# Substitutions in a minibinder against a PqqD family protein

The target is a PqqD family protein from Bdellovibrionota.

Target sequence: MKLNANIAFNKVNDDEIKVLKLDDDNNVYTLEKYVAHVFEMVSNGDEVPAIKKKISEQLKSKSEKEIDAFLSSTMDEFQKLGFFE

Starting binder: SESRYRIRLTRNGSKAERLEFLLESLIENKNGKGEEARIDLIKLIKKIARLAKEIGDPEFLKRFKEILKN

The predicted pose of the binder on its target:
Amino acid sequence: MKLNANIAFNKVNDDEIKVLKLDDDNNVYTLEKYVAHVFEMVSNGDEVPAIKKKISEQLKSKSEKEIDAFLSSTMDEFQKLGFFE
Amino acid sequence: SESRYRIRLTRNGSKAERLEFLLESLIENKNGKGEEARIDLIKLIKKIARLAKEIGDPEFLKRFKEILKN
């Protein structure tokens, strides 16, 4: 997936990314913790299997089913928000 | 547990904070001349100019011009 050209983002810290759409008036999206990590990995061109492996290592208490649901929901939300092409 | 994985939308009231964000984004992206630019620089520049005019603080406008020259 490719980051949309109308998206500006700043990494505030390891667990926080702020995203702004250039064609929005004043909305700022805050991505926290594992959502921010997924955003960064997708924006770097990582594929879903690699992202799943990294997130699974961070969320060891979660089942594979819960990890899959988290990634699916997160990627769907990114698409709905227009962050990626 | 769902709240841990949410994307929060904030309607920022501070134009100055948004302008700082956009100026930092311009600095990071203006040096893509030898590489493909990821961001639409024309849209970014237009949005910065609009916010700087709305705020009316000449310090922001000066910084904007300096970034564009370098």

Every structure here, and every verdict on whether binding rises or falls, is computed rather than measured.

## Mutant 1

Problem. The starting binder is the first reference. What does K43R, in its third helix, do?

Solution. It is predicted to stabilize the complex and becomes the reference. Lysine only grazes target L22, whereas the longer arginine packs against target A5 and L22. The binder also shifts: its R6 gains a backbone hydrogen bond with target E32, while its Y5 leaves target F70. The benefit may therefore be only partly local.

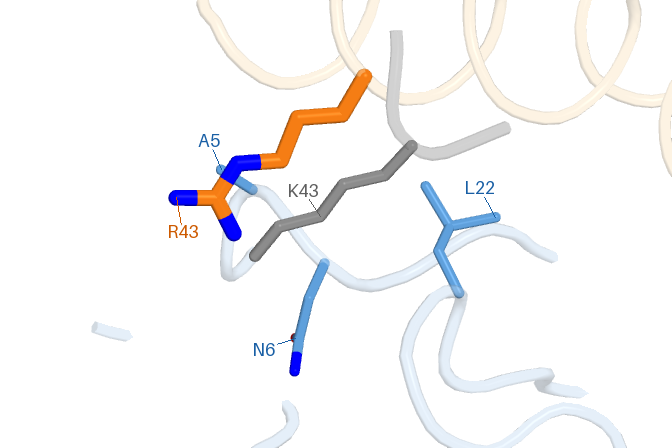
K43R beside target A5, N6 and L22, with the old side chain gray, the new one orange and target residues blue. Throughout, dashed lines are the polar contacts of just the one model drawn; a bond that most other predictions lack is treated as absent in the text.

## Mutant 2

Problem. How does G34I, in a binder loop, compare with the reference?

Solution. Predicted affinity is far lower, and the binder has no reliable placement. G34 makes no lasting target contact, so contacts do not explain this. The loop may need a backbone shape that glycine adopts more easily than isoleucine.

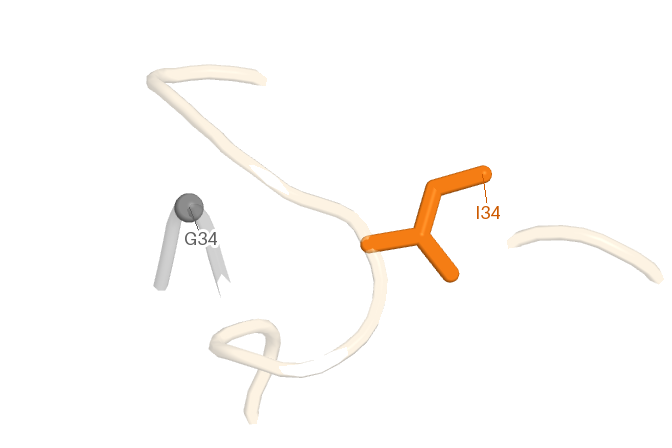
G34I overlaid on the reference pose, with no target residue near enough to draw.

## Mutant 3

Problem. What follows from R6F, I7Q, R11Q and R18E together?

Solution. The mutant comes out far behind in the prediction, with no dependable pose. In the reference, I7 on the binder's strand sits among target L31, V35, F78 and L81, a nonpolar patch probably ill suited to glutamine. R18E reverses a charge paired with target D25, and R6F replaces a side chain lying against target E32 and K33. Any of these could contribute.

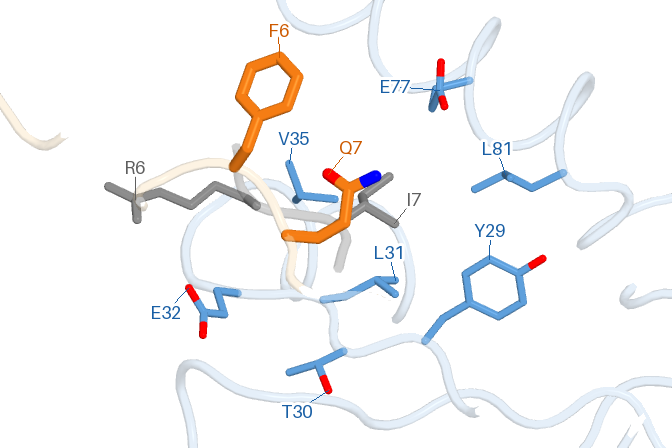
R6F and I7Q overlaid on the reference pose, near target L31, E32, V35 and L81.

## Mutant 4

Problem. Do E2I, T10I, E28W and I39V help or hurt?

Solution. They are predicted to destabilize the complex greatly, leaving its arrangement uncertain. Binder T10 pairs with target V28 through the backbone, which isoleucine could in principle also do. The other three positions touch the target lightly at most, so the contacts offer no clear cause.

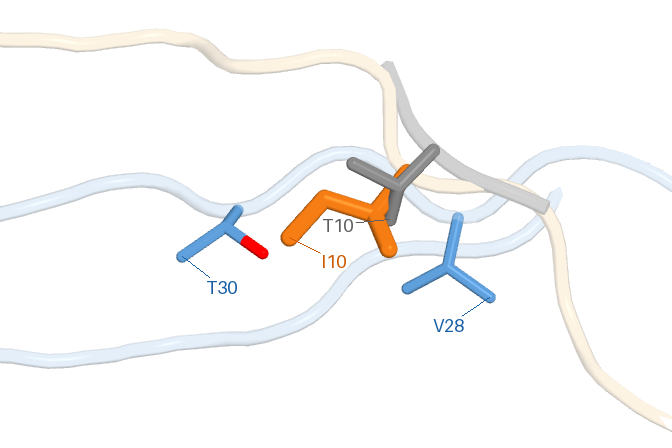
T10I beside target V28 and T30.

## Mutant 5

Problem. Where do E2D, R11H, F21L and R43M leave the binder?

Solution. Predicted affinity is lower. F21, in the binder's second helix, lies across target strand residues A8, F9, N10, K18 and L20. Leucine keeps much of this packing but loses target N10. Binder M43 trades target A5 for D23, and the pose shifts, breaking the backbone bond between binder R6 and target E32. A new hydrogen bond from binder H11 to target N27 apparently cannot compensate.

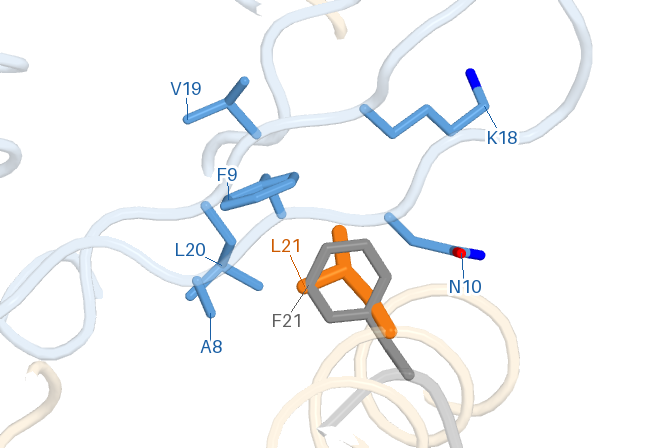
F21L against target A8, F9, N10, K18, V19 and L20.

## Mutant 6

Problem. What is the effect of L9I, N12D, F21D and E28L?

Solution. The prediction puts this mutant far behind and settles on no binding mode. F21D replaces a broadly packed ring with a small charged group that is likely costly to bury. N12D brings negative charge close to target D25. Both are plausible causes, but neither is isolated.

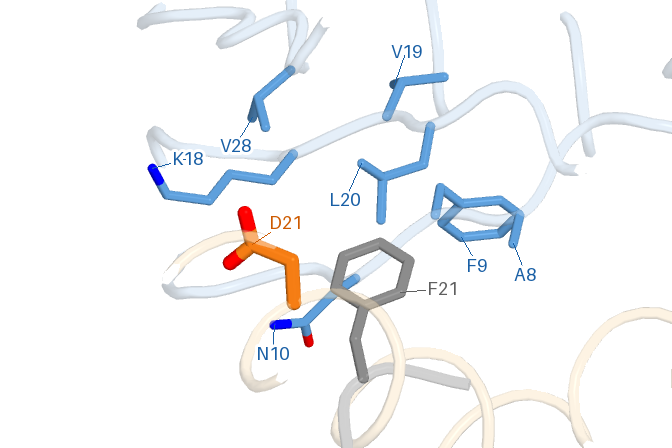
F21D among target A8, F9, N10, K18 and L20.

## Mutant 7

Problem. How does the binder fare with I7S, N12T, L22F and L44H?

Solution. Its predicted affinity is much lower, and no trustworthy complex emerges. Serine is probably too small and polar to replace binder I7 against target L31, V35 and L81. The set also alters binder N12, which hydrogen bonds to a target loop, and enlarges binder L22, which rests on target L20 and L22.

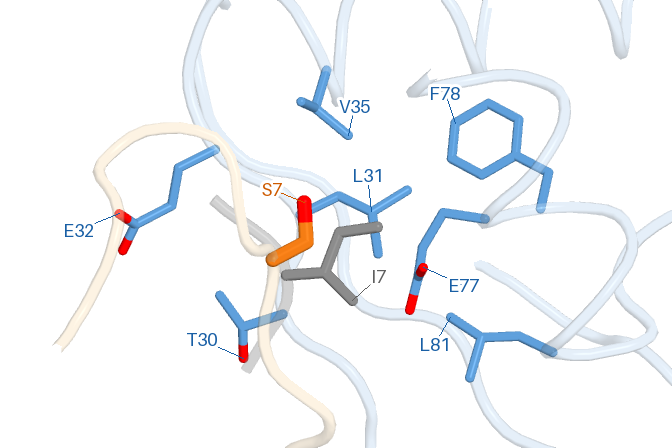
I7S overlaid on the reference pose, near target L31, V35, F78 and L81.

## Mutant 8

Problem. What happens with L9Y, N12S and L22V?

Solution. Strong destabilization is predicted, with the binder's position unresolved. Binder L9 packs against target N27 and Y29, where tyrosine may be too large. The shorter serine and valine may give up packing on target N26 and L20, respectively.

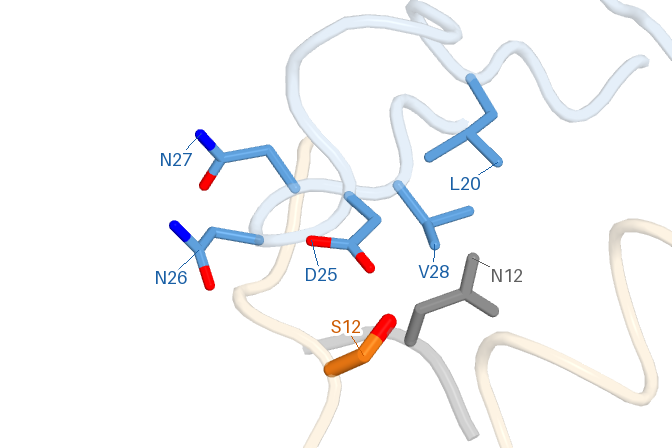
N12S beside target D25, N26 and N27.

## Mutant 9

Problem. Which way do T10R, F21Y and E35K move the prediction?

Solution. The mutant comes out far behind, without a credible predicted pose. Tyrosine adds a hydroxyl to the binder's closely packed F21 ring, and arginine adds bulk and charge where the binder's strand pairs with target V28. Either could interfere, while binder E35 has no steady target contact to lose.

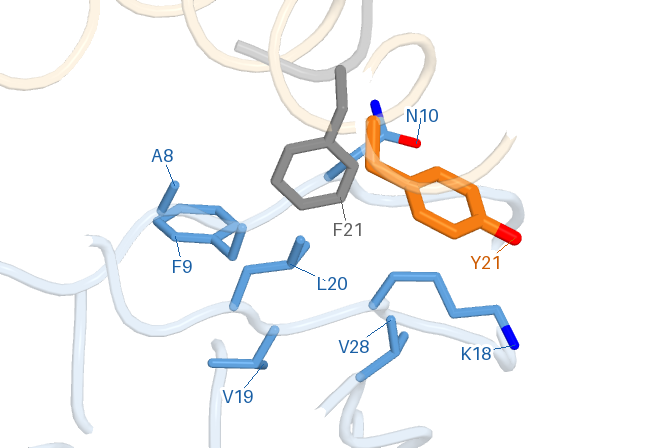
F21Y among target A8, F9, N10, K18, L20 and V28.

## Mutant 10

Problem. What does N12R do on its own?

Solution. Predicted affinity is far lower, and the binder cannot be placed with confidence. N12, in the loop after the binder's strand, hydrogen bonds to the backbones of target D25 and N26 and packs against N26 and N27. Arginine might seem a good partner for D25, but asparagine's exact shape and hydrogen bonding probably matter more. The mutants containing aspartate, threonine or serine here fit that reading.

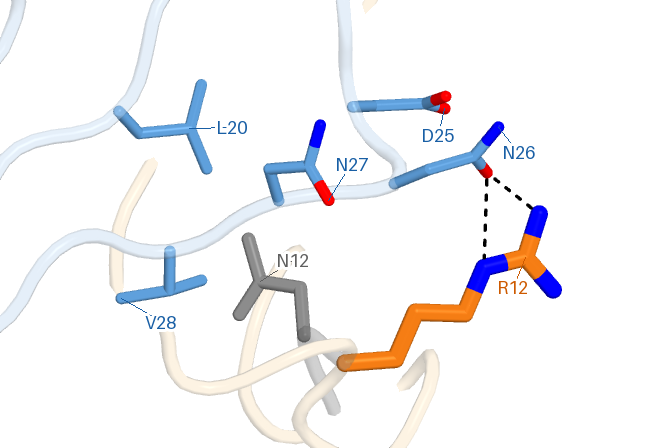
N12R beside target D25, N26 and N27.

## Mutant 11

Problem. How do R8N, L9M, F21Y and S25I affect the complex?

Solution. They are predicted to destabilize it. Binder N8 keeps the backbone bond with target T30 but loses arginine's salt bridge to target E32. Binder Y21 packs only against target K18 and L20. Binder I25 now covers target A8, F9 and N10, but without serine's hydrogen bonds. Binder M9 keeps leucine's partners, so the other substitutions seem likelier causes.

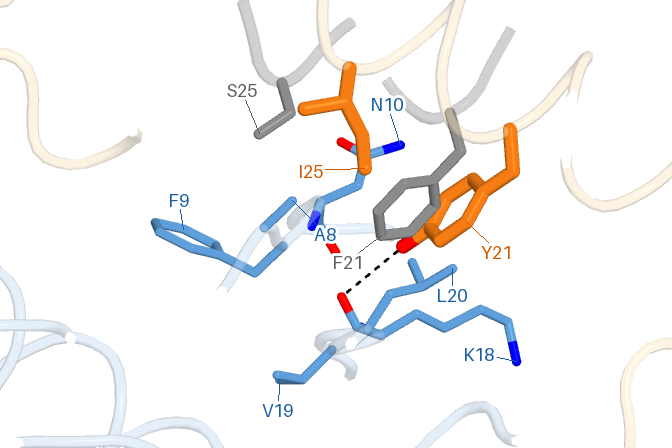
F21Y and S25I against target A8, F9, N10, K18 and L20.

## Mutant 12

Problem. What results from S3G, R43E, L44G and L51V?

Solution. This mutant falls far behind in the prediction and has no well-defined pose. R43E swaps the arginine lying on target A5 and L22 for a shorter, oppositely charged residue. S3G removes a side chain touching target F70, and both new glycines may loosen the binder's helices.

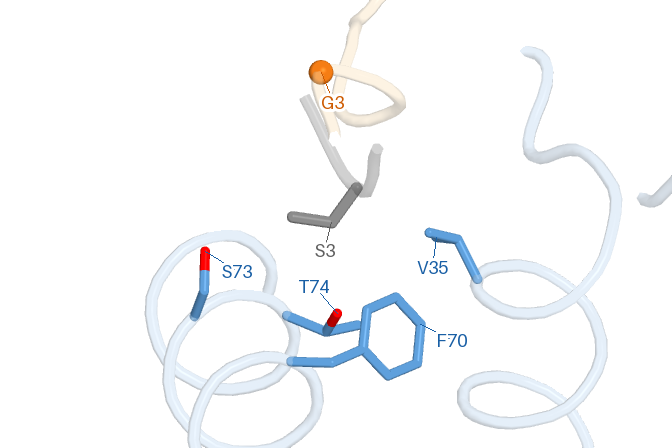
S3G overlaid on the reference pose, near target V35, F70, S73 and T74.

## Mutant 13

Problem. Do Y5R, E17I, E28Q and L44I raise or lower predicted affinity?

Solution. Predicted affinity is higher, and all four substitutions pass into the reference. Binder E28 and L44 only brush the target. In their place, Q28 packs against target N10 and hydrogen bonds to the backbone of target K11, while I44 rests on target A8 and L22. Binder N29 also gains a hydrogen bond to the backbone of target F9. Binder positions 5 and 17 make no steady contact, so Q28 and I44 are the likelier contributors, though neither is tested alone.

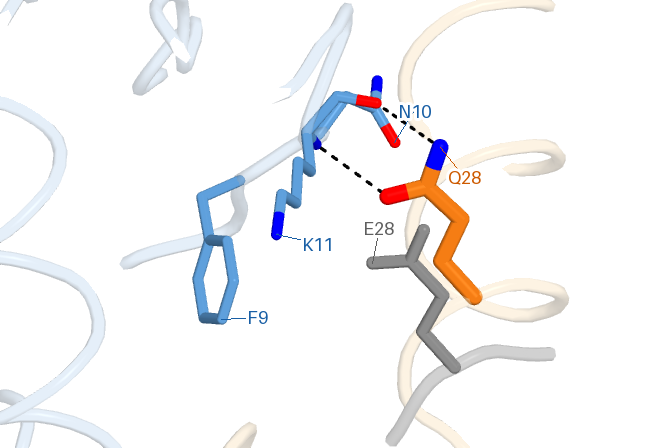
E28Q beside target F9, N10 and K11.

## Mutant 14

Problem. How do I7V, R11E and K47L compare with the reference?

Solution. They are predicted to destabilize the complex severely, and its geometry becomes uncertain. Leucine cannot reproduce binder K47's salt bridge with target D25 or its hydrogen bond to the backbone of target L22. Valine may also underfill the patch at target L31, V35 and L81.

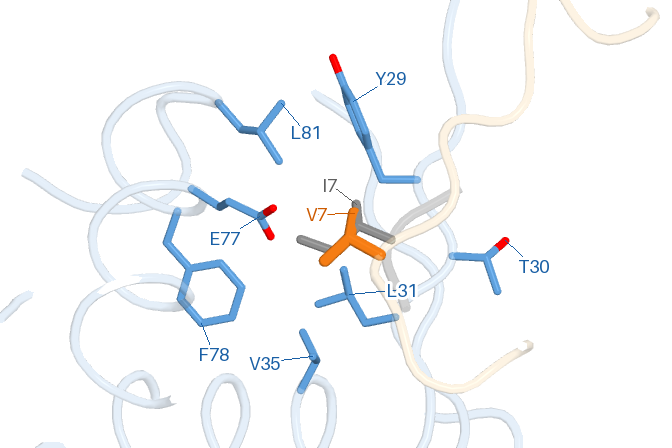
I7V near target Y29, L31, V35 and L81.

## Mutant 15

Problem. What do R4A, R18V and K46R do together?

Solution. The mutant comes out ahead in the prediction and becomes the reference. Binder V18 still packs against target D25, although arginine's salt bridge there and its hydrogen bond to target N26 are gone. Binder A4 and R46 make no lasting contact. Elsewhere, binder S3, I7 and L22 gain packing on target S73, Y29 and L22, respectively. These gains may outweigh the lost polar bonds, but no single substitution can be credited.

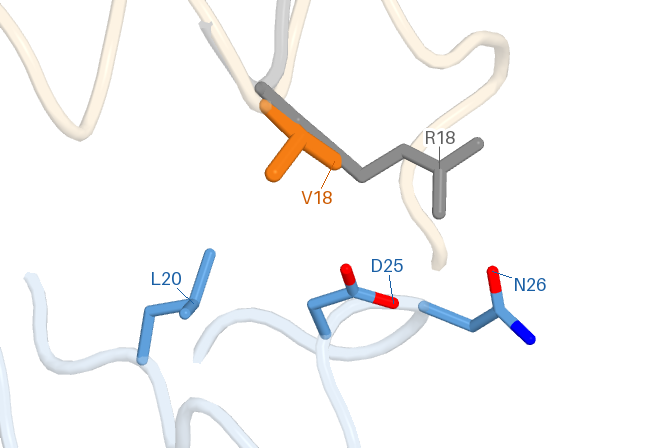
R18V beside target L20, D25 and N26.

## Mutant 16

Problem. What is the outcome of F21Y, E24Y and R43A?

Solution. Predicted affinity is much lower. Binder Y21 retains target N10 and K18 but loses A8, F9, V19 and L20, again suggesting that the hydroxyl fits poorly. Binder A43 loses target A5 and hardly reaches target L22. Binder Y24 packs against target N10, as glutamate does.

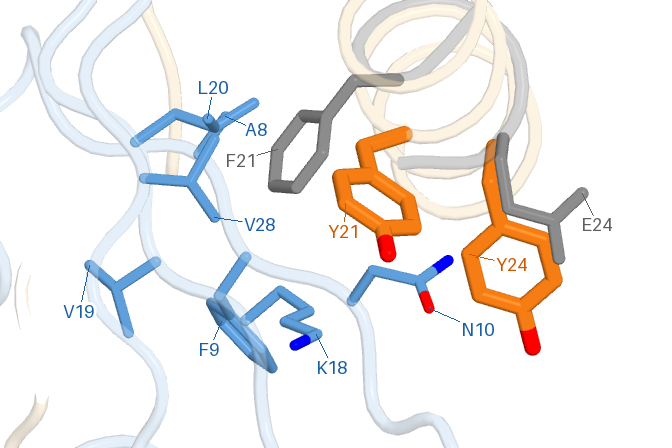
F21Y and E24Y near target A8, F9, N10, K18 and L20.

## Mutant 17

Problem. How does the complex respond to L9F, R11Q, L22F and R38L?

Solution. A large destabilization is predicted, with no convincing placement of the binder. Its loop residue R38 forms a salt bridge with target E40 and a hydrogen bond to target N44, which a leucine side chain cannot supply. The two phenylalanines may also crowd sites that accommodate leucine.

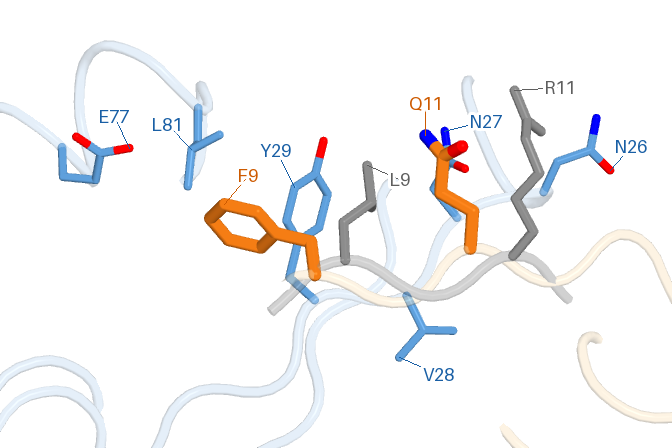
L9F and R11Q overlaid on the reference pose, near target N26, N27, V28 and Y29.

## What this target wants from a binder

The best design is mutant 15, which comes out far ahead of the start in the prediction and has a confidently modelled interface. It carries R4A, Y5R, E17I, R18V, E28Q, K43R, L44I and K46R.

Final binder: SESARRIRLTRNGSKAIVLEFLLESLIQNKNGKGEEARIDLIRIIRKIARLAKEIGDPEFLKRFKEILKN

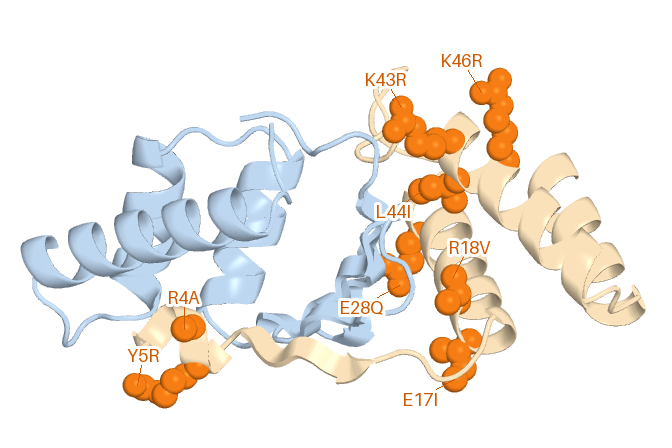
The final complex, with the target pale blue, the binder pale orange and side chains that differ from the start as orange spheres.

The predictions favor a binder whose backbone at positions 6, 8 and 10 pairs with target E32, T30 and V28. Along this stretch they favor nonpolar I7 against target L31, V35 and L81, leucine at 9, positive R8 beside target E32, and asparagine at 12 for the target loop at D25 and N26.

In the binder's second helix, they favor phenylalanine at 21 across the target's strands, with neutral polar S25, Q28 and N29 bonding to the backbone of target F9 and K11. Further along, binder R43 and I44 pack around target L22, while positive R38 and K47 meet target E40 and D25. Not every salt bridge is needed, since the best design lacks the one at binder position 18.

The predictions disfavor N12R and G34I most directly, as each is tested alone. With less certainty, because the evidence comes from combined substitutions, they also disfavor smaller or polar residues at binder position 7, leucine, aspartate or tyrosine at 21, and loss of the long basic side chains at 38, 43 and 47.